Researcher: The target is the bacterial mRNA interferase HicA: MTELPQANGREVIRALEKAEFFVKRHRGSHAVVVHKHDLMRRAIVPVHGSKDVKPGTLRAILRGAHLTVKEFKELLR

The starting nanobody, numbered sequentially along its chain, is: QLQLVESGGGLVQAGGSMRLSCAASRNTDDYVVGWHRQAPGKQRELVAKIDTDGTGYADSVKGRFTISRDNTKNTVYLQMNSLKVEDTAVYYCAALDEDTIDLYWGQGTQVTVSS

Predicted structure:
């Protein structure tokens, strides 16, 4: 079973950008990210400095982005 | 809460033009409004979008399709020119709330381009 990696909000956003997402809007400490070619692929990413995104939140982000943990780990590199 | 109703689809000859309408139950200024299409056996794809930052188009429709908005009627239009048989699909209007990321869909309208 692939373990969920640790990543802060900026690292999550950077990984999503490699997968053709962009930041549509910033709302306080959260970023709304949307896929360039499919409005169904979207997520809200909390950005709290160097703090890692909570595991449950990260799972929700990956589900909304339609990314597997394996794909996400590759994008983090 | 947001309801979207598409209209304007139908049968058209290749090379022809057609305008689709997406009537919303309320103002959509705070939404990304887009048209997706799905042909038989293919994945749904975004063909055009409009938001406060402007418009965007899929490469396959650039120069032929134009998305526009009339806020006095809460309606988004897709003007489709120089239609090709490959444009045959069900076209869906979608609106994405930029704050909540809630996504709303219409029921779809069939566009059939005959040669």
């Amino acid at each position: 079973m692939t373990e969920l990696p640790q990543a802060n909000g900026r690292e999550v956003i950077r990984a999503l950008e490699k997968a053709e997402f962009f930041v549509k809007r910033h709302r306080g400490s959260h970023a709304v990210v949307v896929h360039k070619h499919d409005l169904m692929r979207r997520a809200i990413v909390p950005v709290h400095g160097s703090k890692d995104v909570k595991p449950g939140t990260l799972r929700a982000i990956l589900r909304g982005a339609h990314l597997t943990v394996k794909e996400f780990k590759e994008l983090l590199r | 809460q947001l309801q979207l109703v598409e209209s304007g689809g139908g049968l058209v000859q290749a090379g022809g033009s057609m305008r689709l309408s997406c009537a919303a139950s309320r103002n959509t200024d705070d939404y990304v409004v887009g048209w997706h299409r799905q042909a038989p056996g293919k994945q749904r794809e975004l063909v055009a979008k409009i938001d406060t930052d402007g418009t965007g188009y899929a490469d396959s429709v650039k120069g032929r399709f134009t998305i526009s908005r009339d806020n006095t009627k809460n309606t988004v239009y897709l003007q489709m020119n120089s239609l090709k048989v490959e444009d045959t699909a069900v076209y869906y209007c979608a609106a994405l709330d930029e704050d909540t990321i809630d996504l709303y869909w219409g029921q779809g309208t069939q566009v059939t381009v005959s040669s």

Modeller: All structures and binding outcomes here are computed predictions, not assay measurements.

Researcher: The first candidate is Gly34Tyr/Asp53Trp/Thr100Tyr. Binder Asp53 forms a salt bridge with target Lys24, while Gly34 and Thr100 graze target Leu39 and Ile44, respectively. Should it bind worse than its parent, the starting design?

Modeller: Yes, it is predicted to be far worse, with no reliable pose. Added bulk or the lost charge pair could be responsible.

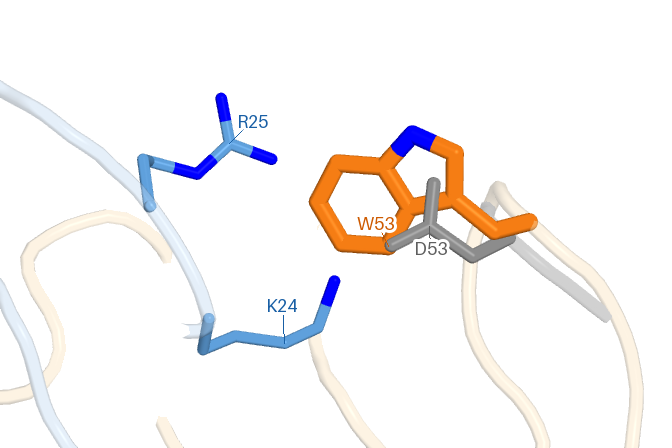
Asp53Trp is overlaid on the parent's pose near target Lys24 and Arg25, with the old side chain gray, the new orange and target residues blue. Only one of the repeated predictions is pictured each time, with dashes for its possible hydrogen bonds; the description keeps to bonds found in a majority of the models.

Researcher: Asp30Gly changes a CDR1 residue with no stable target contact. Is it beneficial, detrimental or neutral?

Modeller: Beneficial in the predictions, so this becomes the parent. Glycine makes no stable contact either, leaving the gain unexplained.

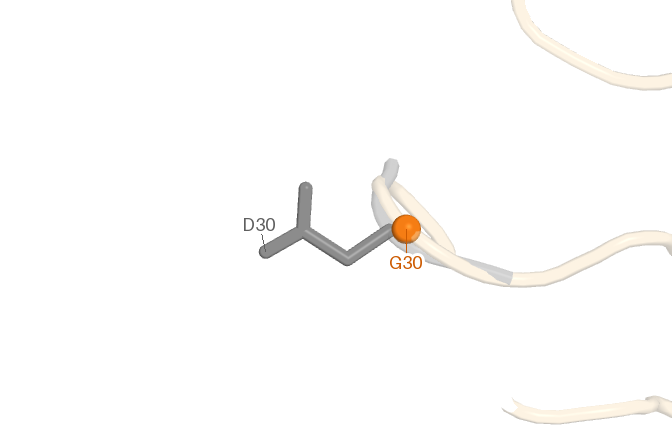
Asp30Gly is shown with no target residue close enough to draw.

Researcher: Binder Asp99 pairs with target Arg25, Thr100 grazes target Ile44, and Leu103 rests against target Leu39, Met40 and Arg42. Is Asp99Tyr/Thr100Tyr/Leu103Asp an upgrade?

Modeller: No, it is a large predicted downgrade, without a dependable pose. Losing both a salt bridge and hydrophobic packing may explain it.

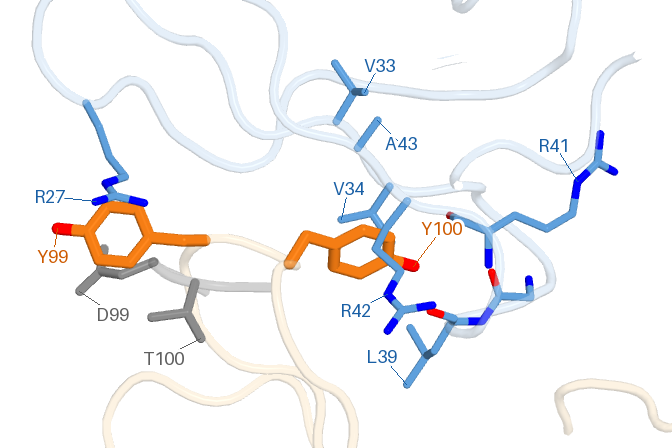
Asp99Tyr/Thr100Tyr is overlaid on the parent's pose, with target residues including Arg27, Arg41 and Arg42.

Researcher: Asp53Glu lengthens the CDR2 acid paired with target Lys24. Should it bind worse?

Modeller: No, predicted binding is about the same, and the parent stays. Glutamate keeps the salt bridge, suggesting that either length serves.

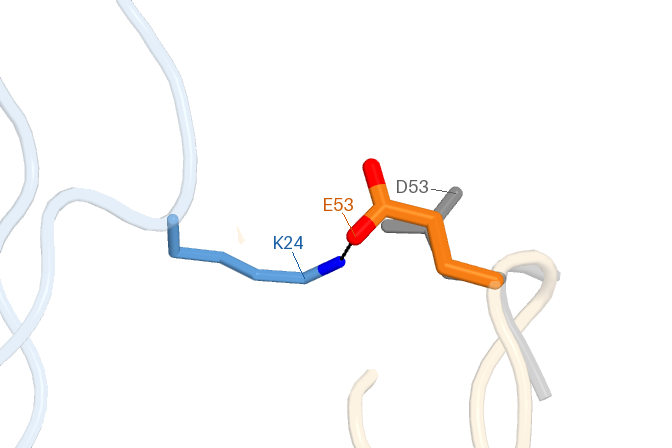
Asp53Glu is shown beside target Lys24.

Researcher: Binder Val32 touches target Lys24 and Leu39, while Gly30 and Asp97 have no lasting target contacts. Which label fits Gly30Asp/Val32Ile/Asp97Ser?

Modeller: Beneficial, as computed, and all three swaps carry forward. Ile32 keeps both contacts and adds target Val34, the restored Asp30 brushes target Arg25, and Ser97 has no steady partner. Fuller hydrophobic packing may help, but no swap can be credited alone.

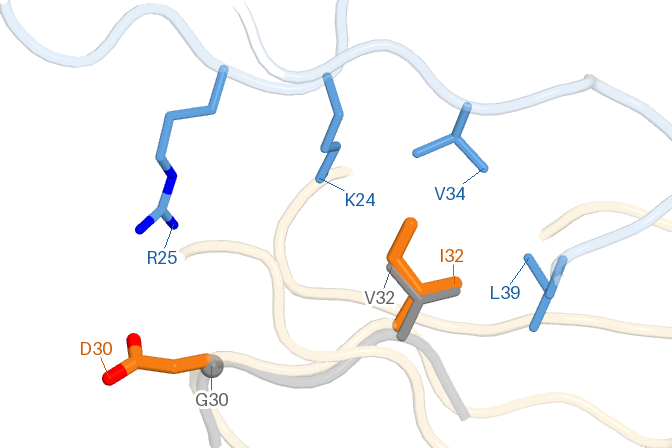
Gly30Asp/Val32Ile is shown with target Lys24, Arg25, Val34 and Leu39.

Researcher: In CDR3, Glu98 lies against target Lys24 and Arg25 and forms salt bridges with both. Is Glu98Ala an upgrade?

Modeller: Yes, a predicted upgrade, and the new parent. Ala98 touches only target Lys24. The lost contacts don't explain a gain, though confining a long, charged side chain may cost more than its salt bridges repay.

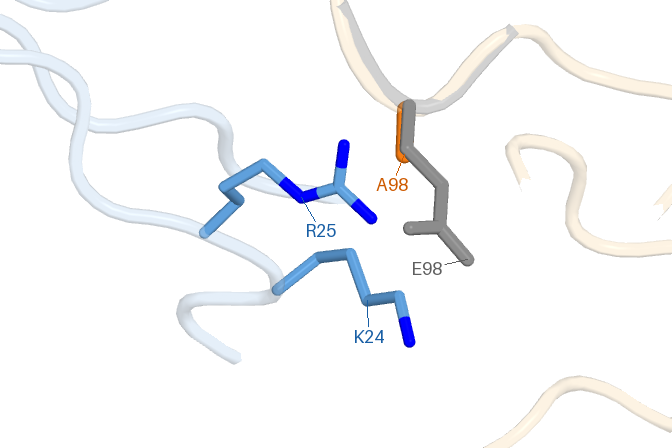
Glu98Ala is shown beside target Lys24 and Arg25.

Researcher: Binder Thr52 grazes target Lys24, and Ala98 rests against it. Binder Ile101 contacts target Arg42, Ala43 and Ile44, with a backbone hydrogen bond to that arginine. Should Thr52Asp/Ala98Glu/Ile101Thr bind worse?

Modeller: Yes, it is expected to bind worse than the parent. Asp52 pairs with target Lys24 and Glu98 regains both salt bridges, while Thr101 keeps the hydrogen bond but loses target Ala43. Restoring glutamate probably hurts, and thinner packing may add to that.

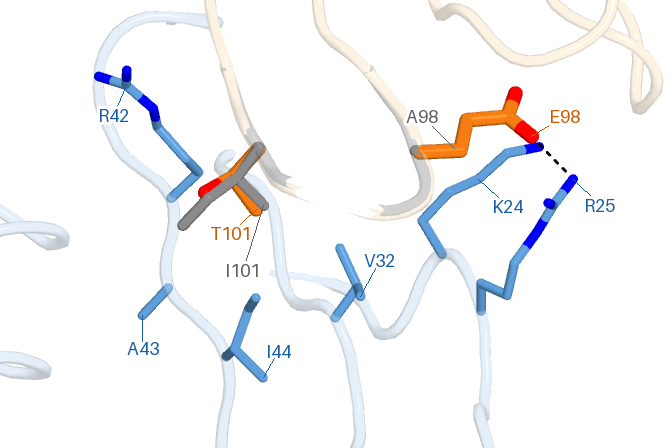
Ala98Glu/Ile101Thr is shown with target Lys24, Arg25, Arg42, Ala43 and Ile44.

Researcher: Binder Ile32 sits against target Lys24, Val34 and Leu39. Is Ile32Phe beneficial, detrimental or neutral?

Modeller: Strongly detrimental in the predictions. No convincing pose emerges, perhaps because the ring is too large for a space that accepts valine or isoleucine.

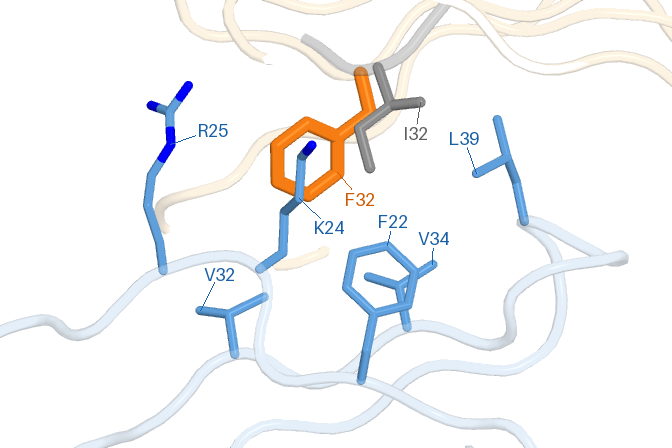
Ile32Phe is shown with target Phe22, Lys24, Val34 and Leu39.

Researcher: Ile101Pro replaces the residue lying along target Arg42 to Ile44 and hydrogen bonding to that strand. Is it an upgrade?

Modeller: No, a steep predicted downgrade, with no trustworthy pose. Proline lacks an amide hydrogen and constrains the backbone, so it probably disrupts pairing with the strand.

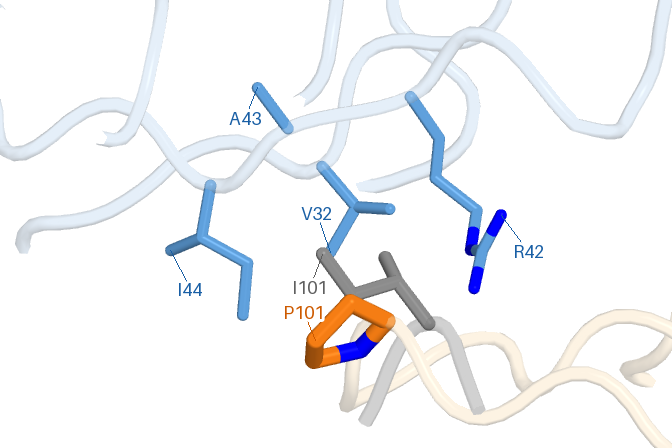
Ile101Pro is shown with target Val32, Arg42, Ala43 and Ile44.

Researcher: Binder Leu103 nestles against target Leu39, Met40 and Arg42. Should Leu103Arg bind worse than the parent?

Modeller: Yes, far worse, as modelled. Arg103 touches target Met40 and Arg42 and hydrogen bonds to the methionine's backbone, but loses target Leu39. That loss and a positive charge beside target Arg42 probably outweigh the new bond.

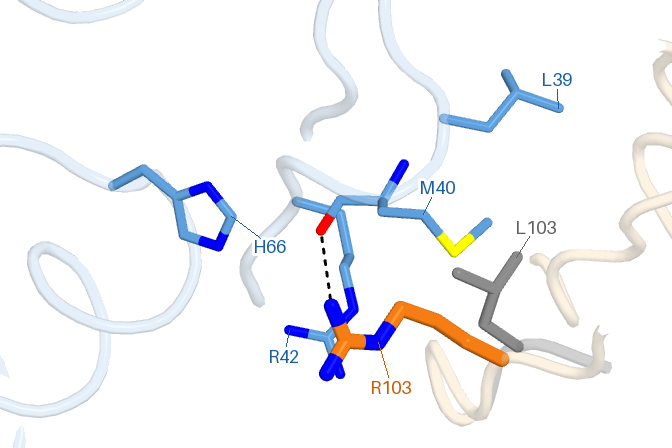
Leu103Arg is shown with target Leu39, Met40, Arg42 and His66.

Researcher: Leu103Tyr offers those same three target residues an uncharged ring. How would you label it?

Modeller: Detrimental, by a wide computed margin. Tyr103 retains only target Met40, although binder Leu46 gains a backbone hydrogen bond with target His37. The ring seems unable to reproduce leucine's fit.

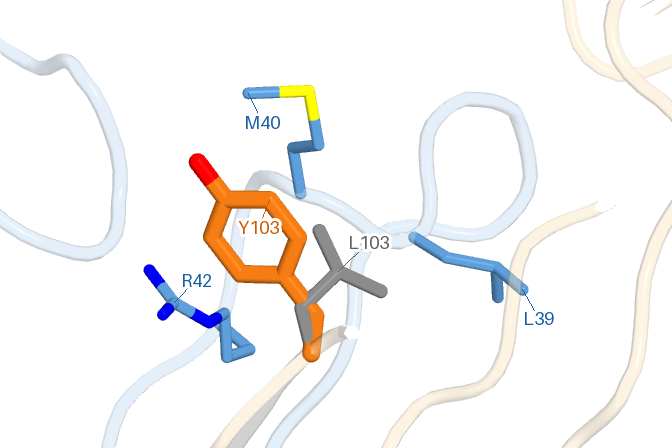
Leu103Tyr is shown with target Leu39, Met40 and Arg42.

Researcher: Is Leu103Trp, a larger hydrophobic replacement at the same site, an upgrade?

Modeller: No, a large predicted downgrade. Trp103 touches target Met40 and Arg42, and binder Leu46 gains that same backbone bond, but binder Ile32 loses target Val34. Arginine, tyrosine and tryptophan all miss target Leu39, suggesting that leucine's shape matters.

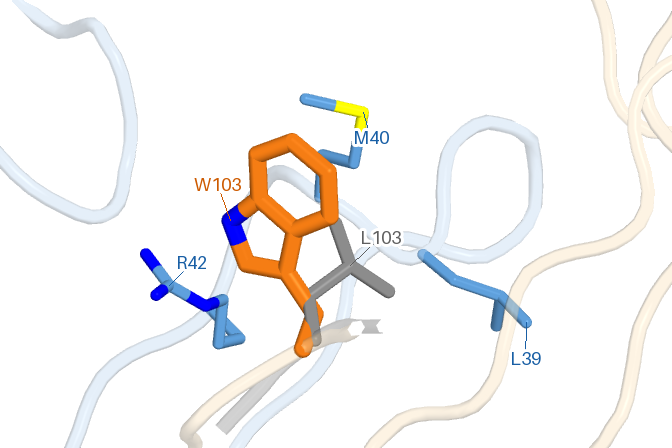
Leu103Trp is shown with target Leu39, Met40 and Arg42.

Researcher: Binder Ala98 touches just target Lys24. Should Ala98Trp weaken binding?

Modeller: Yes, predicted binding is much worse. Trp98 reaches both target Lys24 and Arg25, so contacts alone don't explain it. Its bulk may strain the loop.

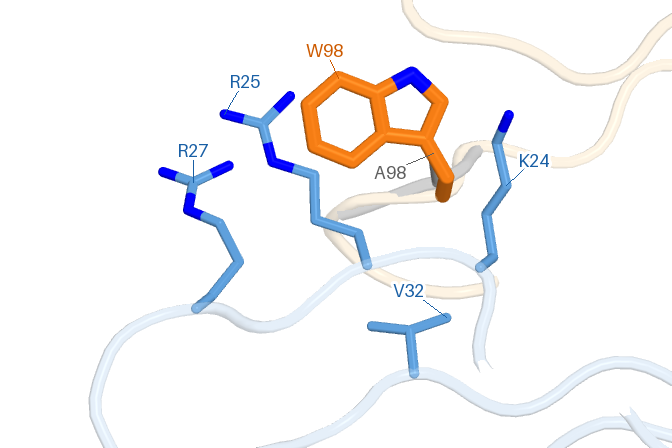
Ala98Trp is shown with target Lys24, Arg25, Arg27 and Val32.

Researcher: Binder Asp53 pairs with target Lys24, Asp99 now pairs with target Arg25 and Arg27, and Ile101 lines the target's Arg42 strand. Is Asp53Trp/Asp99Tyr/Ile101Val beneficial, detrimental or neutral?

Modeller: Severely detrimental by prediction, with no reliable pose. Removing two acids facing a basic patch is a plausible cause, though the valine's effect cannot be separated.

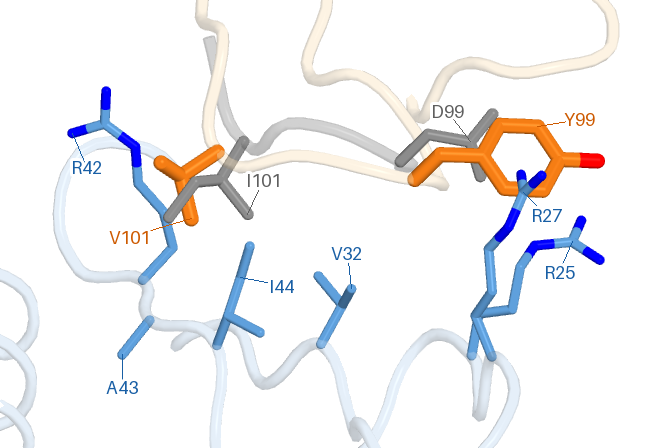
Asp99Tyr/Ile101Val is shown with target Arg25, Arg27, Arg42, Ala43 and Ile44.

Researcher: Ala98Gln replaces the methyl against target Lys24 with a neutral, polar side chain. Is that an upgrade?

Modeller: No, a predicted downgrade, although Gln98 touches both target Lys24 and Arg25. Glutamate, glutamine and tryptophan all trail alanine, which suggests that small size suits this position.

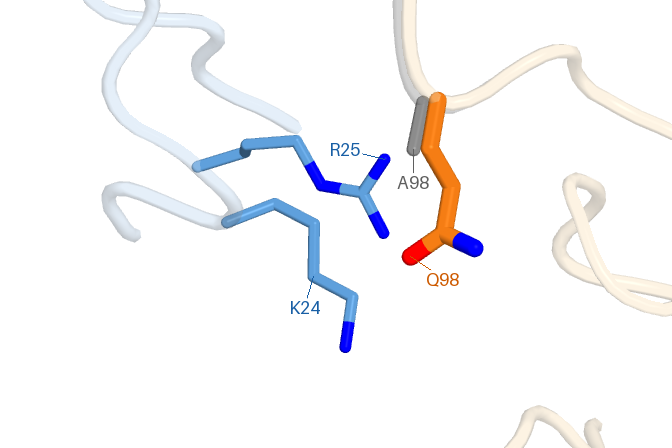
Ala98Gln is shown beside target Lys24 and Arg25.

Researcher: In CDR3, Leu96 leans on target Val34 and Arg42. Should Leu96Tyr bind worse?

Modeller: Yes, it is expected to be far worse, and no credible pose appears. The longer, polar-tipped ring may not fit against these strands.

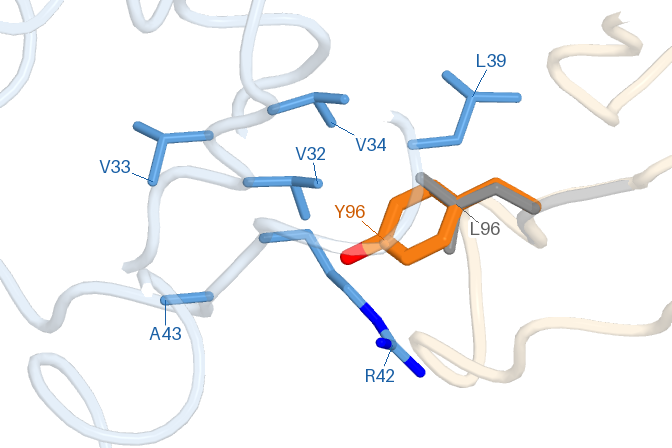
Leu96Tyr is overlaid on the parent's pose near target Val34, Leu39 and Arg42.

Researcher: Which design comes out best overall?

Modeller: The one carrying Val32Ile/Asp97Ser/Glu98Ala, which has a confidently modelled interface and is predicted to bind far better than the start: QLQLVESGGGLVQAGGSMRLSCAASRNTDDYIVGWHRQAPGKQRELVAKIDTDGTGYADSVKGRFTISRDNTKNTVYLQMNSLKVEDTAVYYCAALSADTIDLYWGQGTQVTVSS

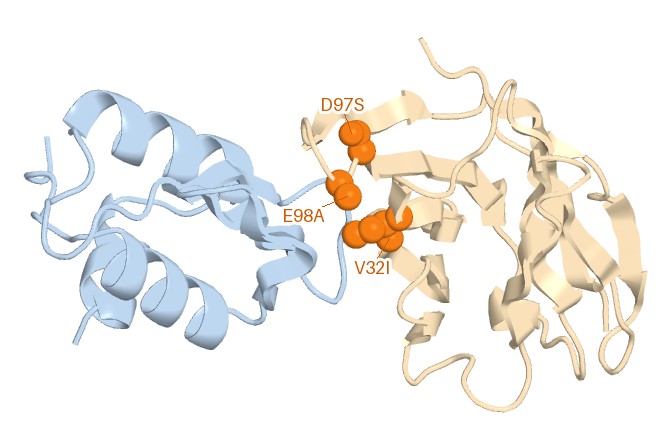
The whole complex shows the target in pale blue and the binder in pale orange, with side chains that differ from the start as orange spheres.

Researcher: What does this target want from a binder?

Modeller: The predictions favor closely fitting aliphatic side chains: Ile32 and Leu96 around target Val34, Leu103 against target Leu39, Met40 and Arg42, and Ile101 along the target's Arg42 strand, its backbone free to hydrogen bond. They also favor acids facing the basic patch, with Asp51 and either aspartate or glutamate at 53 meeting target Lys24, and Asp99 meeting target Arg25 and Arg27. Binder position 98 does best as alanine, even at the cost of salt bridges.

Around these, binder His36, Arg44, Leu46 and Trp105 cover the target loop from His37 to Met40, and binder Lys49 meets target Phe22 and the backbone of Lys36, though no candidate varies them.

The predictions argue against aromatic rings at binder positions 32, 96, 98 and 103, proline at 101, positive charge at 103, and assuming that an extra contact means a better design.